Student: What is the starting design, and how does it sit?

Tutor: It is a nanobody directed at the bacterial toxin HigB-2. All structures and binding effects here come from computer prediction, not laboratory measurement.

Student: Here are the sequences, numbered sequentially rather than by an antibody scheme.

Target: MLTFIELHPFATVRDKYLNDDEFAALQLYLTEHPDKGDVIPHSGGCRKLRWAIEGRGKRGGVRVIYFLRLNPGQIVLVTMYAKNVQENIDPKLLRRLKEVFENG

Starting nanobody: QVQLQESGGGLVQAGGSLRLSCAVSGIPSGTYVMYWYRQAPGKQRELVAIIMKSGKTKYADSAKGRFTISRDNTKNTVYLQMDNLKPEDTAVYYCNAYRGRAQYWGQGTQVTVSS

The two are predicted to dock like this:
């Protein structure tokens, strides 16, 4: 079971896409299924979770980009975006964000 | 100023029960999601239970069927009832509140379960 770190890109956009209860549901899901997100090649181990927000009447879904940090045990939330935005994140940018976080 | 204060920890025999409290000041009841976490010595901090602003509750697998999270809105206090305690439940228990972009942590309360 892991704790959560929100990187700045995630923290900046989270309340645009998720209310507090929806975020809590995402957090529990990730603690129970930390490896469910698809590994993004060449990103240094970042994963993409496709997650449907319950109760959204339109074709709604979000993509949550995260990685696992085993020492200490953490789920690091990198960013998120709506399915309909569909902008793919450059894996090299994700790798760099992860490296900046891990080096301090 | 927001403050979270855990209480109710202590020493208990295996099979026993404890009720933890997280008293909250500085933010109104019902405006935050409350989490209980625990951390055993040498182990990762782990999520135990959640009570949402809606009142909906969710539990980690390790807690299901034994632990119950609840909230008293008149006291602005969140509880964790822990039943059928086991030595592996020995840990420091923390409450953690989220309100929008802000999060707050308590200082922790020790629970020790003897065999």
């Amino acid at each position: 079971m892991l704790t959560f770190i929100e990187l700045h890109p995630f923290a900046t956009v989270r309340d645009k896409y998720l209310n507090d209860d929806e975020f809590a549901a995402l957090q529990l899901y990730l603690t129970e299924h930390p490896d469910k997100g698809d590994v993004i090649p060449h990103s240094g181990g970042c994963r993409k979770l496709r997650w449907a927000i319950e109760g959204r009447g339109k074709r709604g879904g979000v993509r949550v980009i995260y990685f696992l940090r085993l020492n200490p045990g953490q789920i690091v939330l990198v960013t998120m975006y709506a399915k309909n935005v569909q902008e793919n994140i450059d894996p090299k940018l994700l790798r760099r964000l992860k490296e900046v976080f891990e080096n301090g | 100023q927001v403050q979270l204060q855990e209480s109710g920890g202590g020493l208990v025999q295996a099979g026993g029960s404890l009720r933890l409290s997280c008293a909250v000041s500085g933010i109104p009841s019902g405006t935050y999601v409350m989490y209980w976490y625990r951390q055993a010595p040498g182990k990762q901090r782990e999520l135990v239970a959640i009570i949402m602003k809606s009142g909906k509750t969710k539990y980690a697998d390790s807690a299901k069927g034994r632990f119950t999270i609840s909230r008293d809105n008149t006291k602005n206090t969140v509880y964790l009832q822990m039943d059928n305690l086991k030595p592996e439940d020995t840990a420091v228990y923390y409450c953690n509140a989220y309100r929008g972009r802000a999060q707050y942590w308590g200082q922790g309360t020790q629970v020790t379960v003897s065999s």

Tutor: The nanobody's CDR1 and CDR2 lie against the target helix running from Asp20 to Glu32. CDR3 reaches toward the target's Arg14 and Asp15, and framework residues touch its N-terminus.

Student: Met52, in CDR2, packs against target Asp21, Ala24 and Ala25. Does Met52Asn help or hurt?

Tutor: It hurts predicted binding badly, leaving no reliable pose. A short polar amide probably covers those alanines poorly.

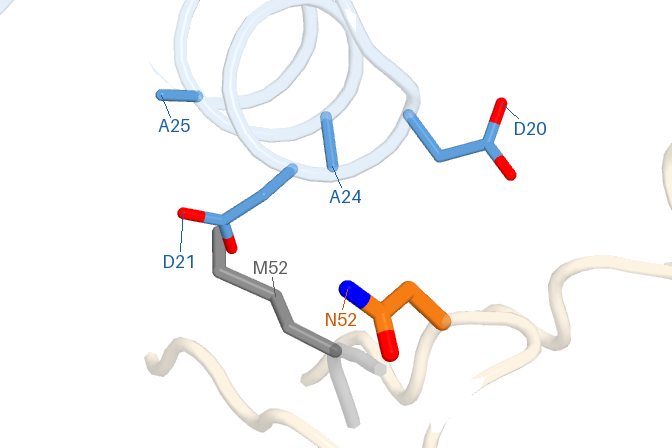
Met52Asn near target Asp21, Ala24 and Ala25, with the old side chain gray, the new orange and target residues blue. Throughout, dashed lines are the polar contacts of just the one model drawn; the description keeps to bonds found in a majority of the models.

Student: Does Tyr35Leu/Ile50Phe/Lys53Phe/Gly100Ala make a stronger partner? On the target, Tyr35 and Ile50 touch Ala24, Tyr35 hydrogen-bonds to Gln27, Lys53 pairs with Asp20, and Gly100's backbone bonds to Arg14 and Asp20.

Tutor: No, a far weaker one is predicted, with no dependable placement. Removing polar anchors may matter, but the mutations cannot be judged separately.

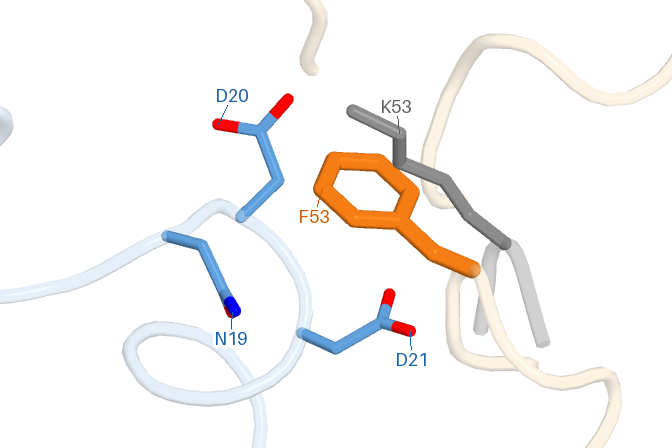
Lys53Phe, overlaid on the earlier pose, near target Asp20 and Asp21.

Student: Tyr98, in CDR3, rests on target Phe23. What does Tyr98Arg do to affinity?

Tutor: It raises predicted affinity and becomes the current lead. Arginine still touches Phe23 and adds a salt bridge to target Glu6, apparently tolerating the like charge of target Arg14.

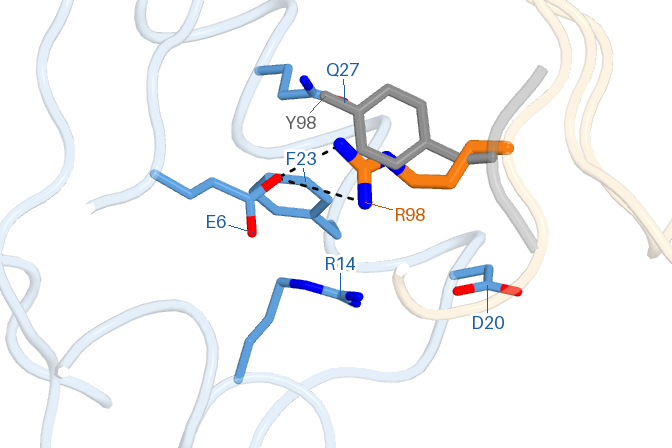
Tyr98Arg near target Glu6, Arg14 and Phe23.

Student: Neighboring Arg99 only grazes target Asp20. Is Arg99Pro a help or a hindrance?

Tutor: A large hindrance to modelled binding. Proline makes no stable contact, and the nanobody's Arg98 loses its bridge to target Glu6. Proline's constrained backbone may distort the loop.

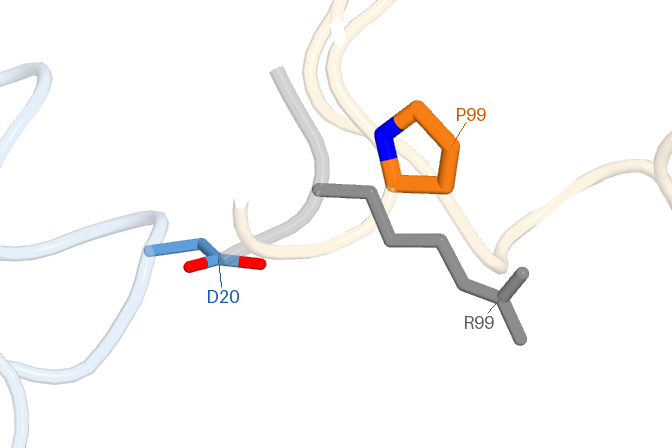
Arg99Pro near target Asp20.

Student: Arg98 touches target Glu6 and Phe23. Is Arg98Met a stronger partner than the current lead?

Tutor: No, an equivalent one in the prediction, so arginine stays. Methionine packs against target Asp20 and Phe23 without any salt bridge, suggesting that a long, flexible chain can suffice.

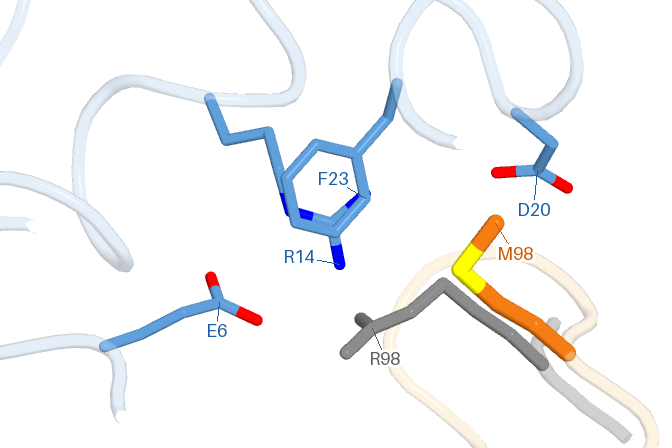
Arg98Met near target Glu6, Asp20 and Phe23.

Student: Gly100 bonds through its backbone to target Arg14 and Asp20. How does Gly100Glu affect affinity?

Tutor: It lowers computed affinity. Those bonds survive, but the nanobody's Arg101 loses its bond to target Thr12's backbone. Glutamate may be unwelcome near the target's aspartates.

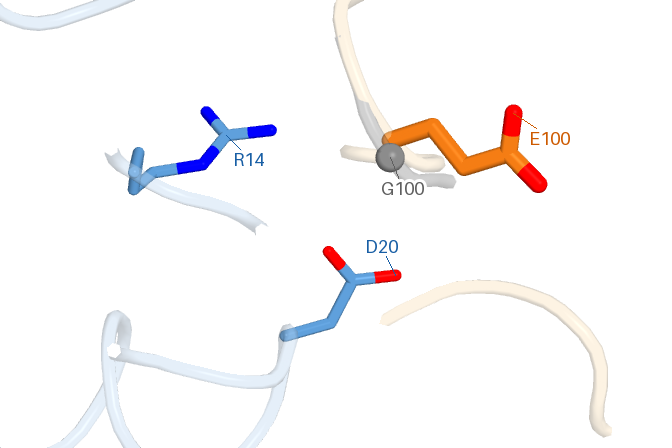
Gly100Glu near target Arg14 and Asp20.

Student: Tyr59, in CDR2, brushes target Leu28 and Glu32. Does Tyr59Gln help or hurt?

Tutor: Neither, as predicted, so tyrosine stays. Glutamine is equally peripheral, and a new backbone bond from the nanobody's Asp61 to target Glu32 brings no evident gain.

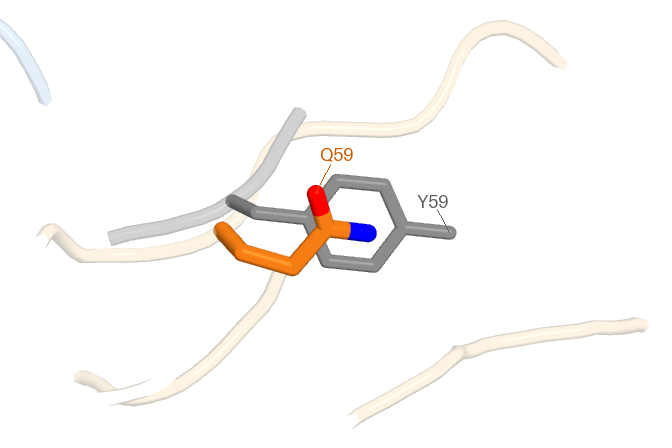
Tyr59Gln, with no target residue close enough to draw.

Student: Would Met52Arg/Lys53Ile/Lys58His/Arg98Tyr give a stronger partner? The original residues contact the target's Ala24, Asp20, Leu28 and Glu6, respectively.

Tutor: No, a much weaker one is expected, and its pose is uncertain. The design removes salt-bridging side chains and puts charge beside the target's alanines, any of which could contribute.

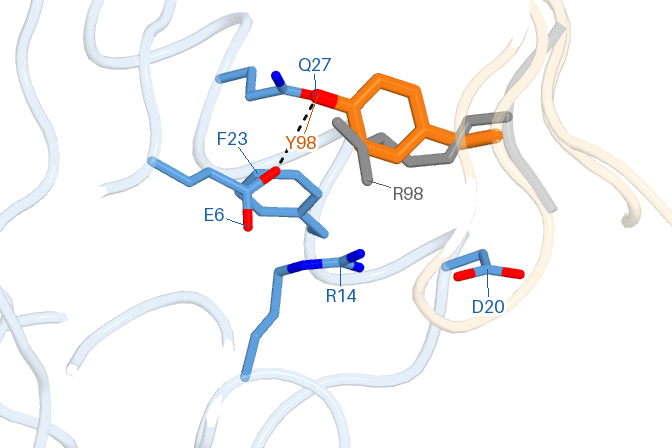
Arg98Tyr near target Glu6, Arg14 and Phe23.

Student: What happens to affinity with Arg98Phe, replacing the arginine beside target Glu6 and Phe23?

Tutor: Predicted affinity falls. Phenylalanine packs against target Arg14 and Phe23 but cannot pair with Glu6. Since methionine manages without that pairing, a rigid ring may simply fit less well.

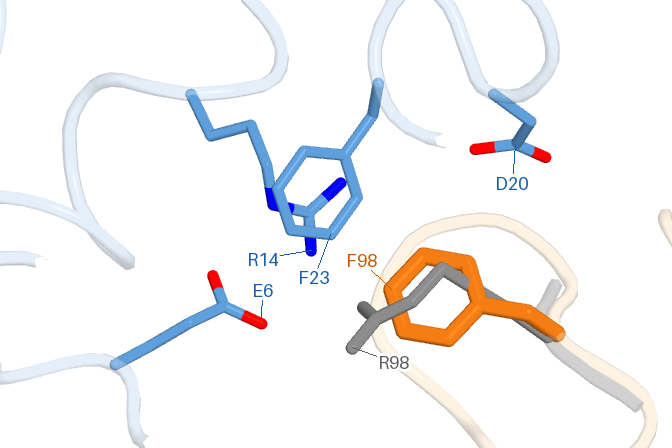
Arg98Phe near target Glu6, Arg14 and Phe23.

Student: Lys53 pairs with target Asp20, Lys58 touches target Leu28, and Tyr59 and Arg99 make only glancing contact. Does Lys53Tyr/Lys58Arg/Tyr59Met/Arg99Tyr help or hurt?

Tutor: It hurts severely in the prediction, and no convincing complex emerges. Losing the charge at nanobody position 53 is one suspect among several.

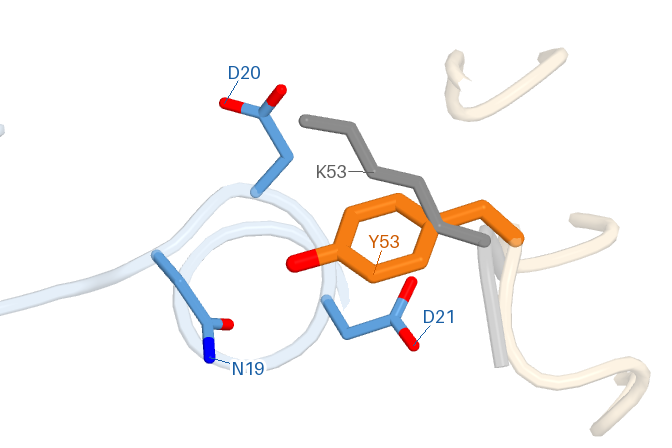
Lys53Tyr near target Asp20 and Asp21.

Student: Arg101, in CDR3, pairs with target Asp15 and bonds to the target backbone at Ala11 and Thr12. Does Arg101Tyr make a stronger partner?

Tutor: Yes, a stronger predicted partner, and it becomes the current lead. Tyrosine packs against target Ala11, Arg14 and Asp15 and hydrogen-bonds to Ala11 and Asp15. That snug fit seems to outweigh the lost salt bridge.

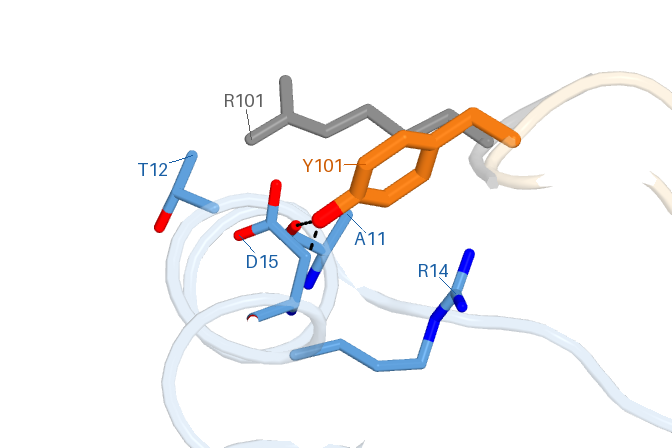
Arg101Tyr near target Ala11, Arg14 and Asp15.

Student: What does Met52Leu/Lys58Leu/Gly100Ser/Tyr101Asn do to affinity? On the target, Met52 covers Asp21, Ala24 and Ala25, while Lys58 now touches Ala25 and Leu28 and pairs with Glu54. Gly100 and Tyr101 have the contacts just described.

Tutor: It raises modelled affinity, and all these mutations enter the current lead. Leu52 touches target Asp21, and Leu58 covers target Ala25 and Leu28. Ser100 keeps the backbone bonds and adds a hydrogen bond to target Asp15, while Asn101 bonds to target Arg14. Matching nonpolar and polar surfaces plausibly helps, but no single mutation can take the credit.

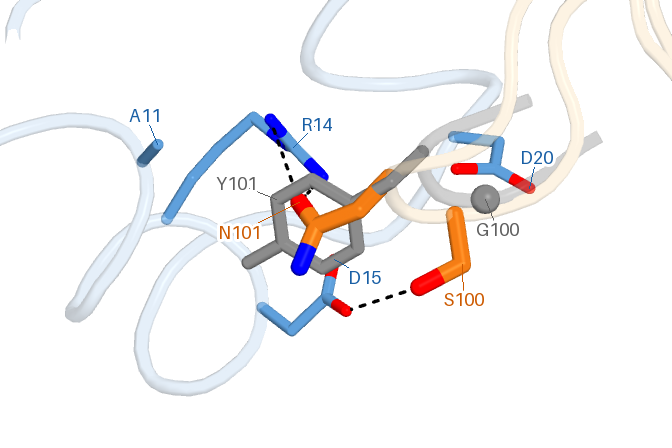
Tyr101Asn and Gly100Ser near target Arg14, Asp15 and Asp20.

Student: Ser54, in CDR2, makes a backbone hydrogen bond with target Asp21. Does Ser54Phe help or hurt?

Tutor: It hurts predicted binding. The bond disappears and phenylalanine hardly reaches Asp21, perhaps because its bulk shifts the loop.

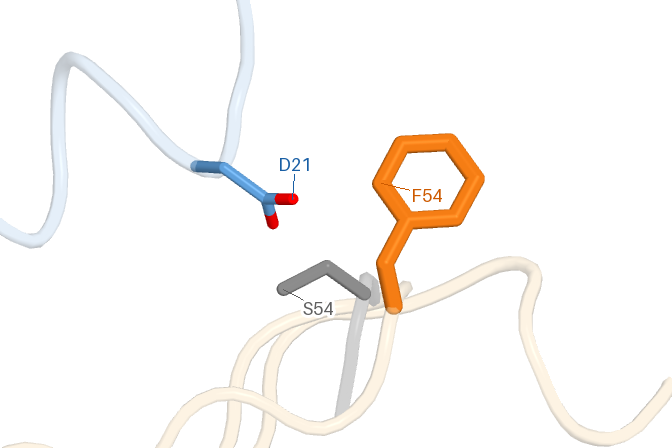
Ser54Phe near target Asp21.

Student: Lys53 lies against target Asp20 and Asp21, pairing with Asp20. Is Lys53Arg a stronger partner?

Tutor: No, the predictions put them about level, so lysine stays. Arginine moves the salt bridge to Asp21, suggesting that either positive side chain suits this acidic patch.

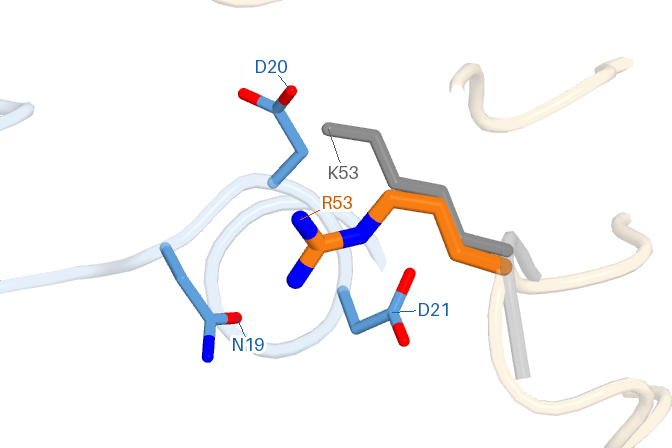
Lys53Arg near target Asp20 and Asp21.

Student: How does Val33Asn/Tyr35His/Lys53Leu/Leu58Phe change affinity? Val33 and Lys53 meet target Asp20 and Asp21, Tyr35 meets target Ala24 and Gln27, and Leu58 meets target Ala25 and Leu28.

Tutor: Expected affinity drops sharply, with no trustworthy pose. Packing and charge change all along the helix, so the cause remains unresolved.

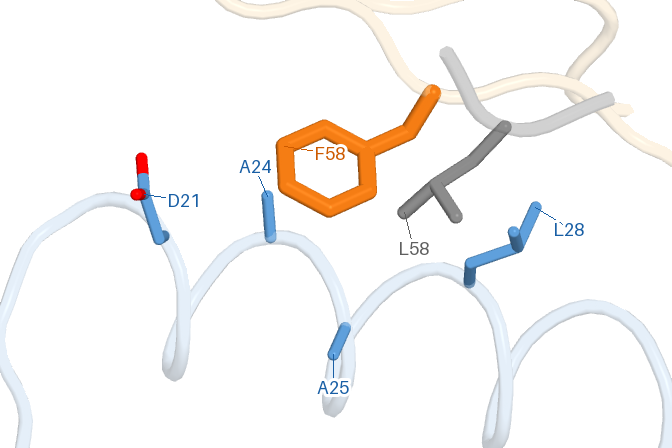
Leu58Phe near target Ala25 and Leu28.

Student: Arg98 still bridges to target Glu6 and touches target Phe23. Does Arg98Asp help or hurt?

Tutor: It greatly hurts computed binding, and the nanobody finds no settled position. Aspartate is probably too short to pack well and repelled by target Glu6 and Asp20.

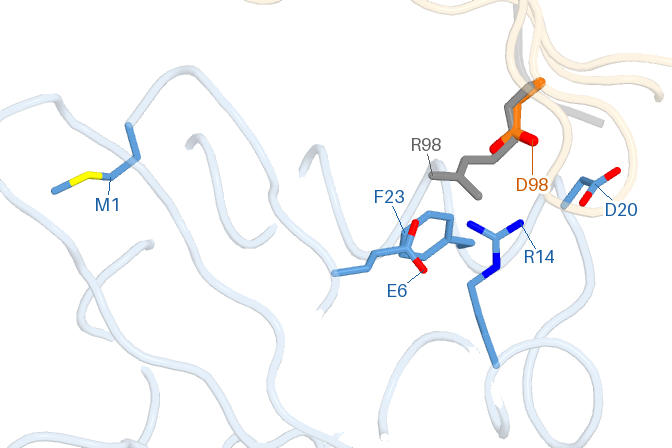
Arg98Asp near target Glu6, Asp20 and Phe23.

Student: Does Tyr35Leu/Leu58Trp/Tyr59Pro/Asn101Leu yield a stronger partner? Tyr35 bonds to target Gln27, Leu58 covers target Leu28, Tyr59 skims it, and Asn101 bonds to target Arg14.

Tutor: No, a far weaker one is predicted, without a credible pose. Lost hydrogen bonds, tryptophan's bulk or proline's rigidity could each be responsible.

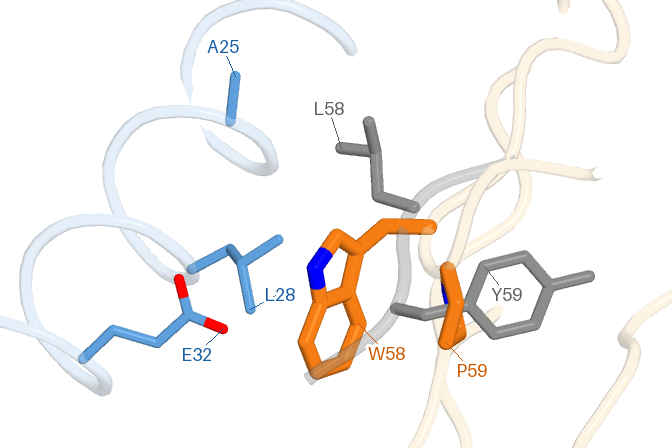
Leu58Trp and Tyr59Pro, overlaid on the earlier pose, near target Ala25, Leu28 and Glu32.

Student: Gly30, in CDR1, has no lasting target contact. What does Gly30Ser do to affinity?

Tutor: Nothing meaningful; predicted affinity holds steady, and glycine stays. Serine also remains clear of the target.

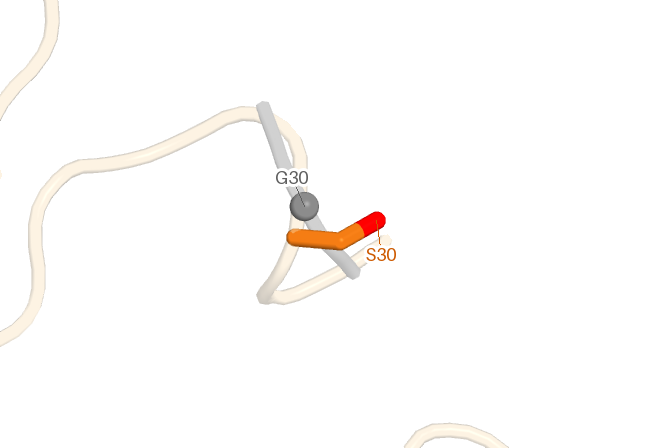
Gly30Ser, with no target residue close enough to draw.

Student: Which design is best overall?

Tutor: The one carrying Met52Leu/Lys58Leu/Tyr98Arg/Gly100Ser/Arg101Asn. It is predicted to bind far better than the start, with a confidently modelled interface.

Its sequence is: QVQLQESGGGLVQAGGSLRLSCAVSGIPSGTYVMYWYRQAPGKQRELVAIILKSGKTLYADSAKGRFTISRDNTKNTVYLQMDNLKPEDTAVYYCNARRSNAQYWGQGTQVTVSS

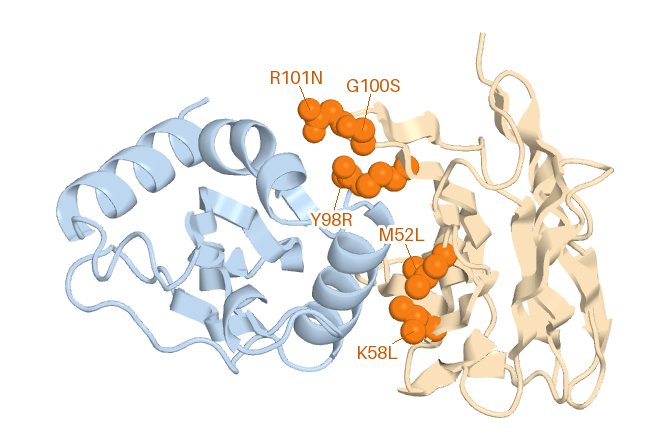
The final complex, with the target pale blue, the nanobody pale orange and side chains that differ from the start as orange spheres.

Student: So what does this target want from a binder?

Tutor: The predictions favor nonpolar cover along its helix, with polar anchors nearby. That means methionine or leucine at nanobody position 52, with Leu58 over target Ala25 and Leu28. Val33, Tyr35 and Ile50 complete that surface, though none is tested alone. At the target's Asp20 and Asp21, they favor lysine or arginine at nanobody position 53, beside a small Ser54.

In CDR3, they favor long, flexible arginine or methionine at 98 against target Phe23, glycine or serine at 100, and a neutral hydrogen-bonding residue, tyrosine or asparagine, at 101 near target Arg14. They argue against asparagine at 52, phenylalanine at 54, aromatic rings or aspartate at 98, proline at 99 and glutamate at 100.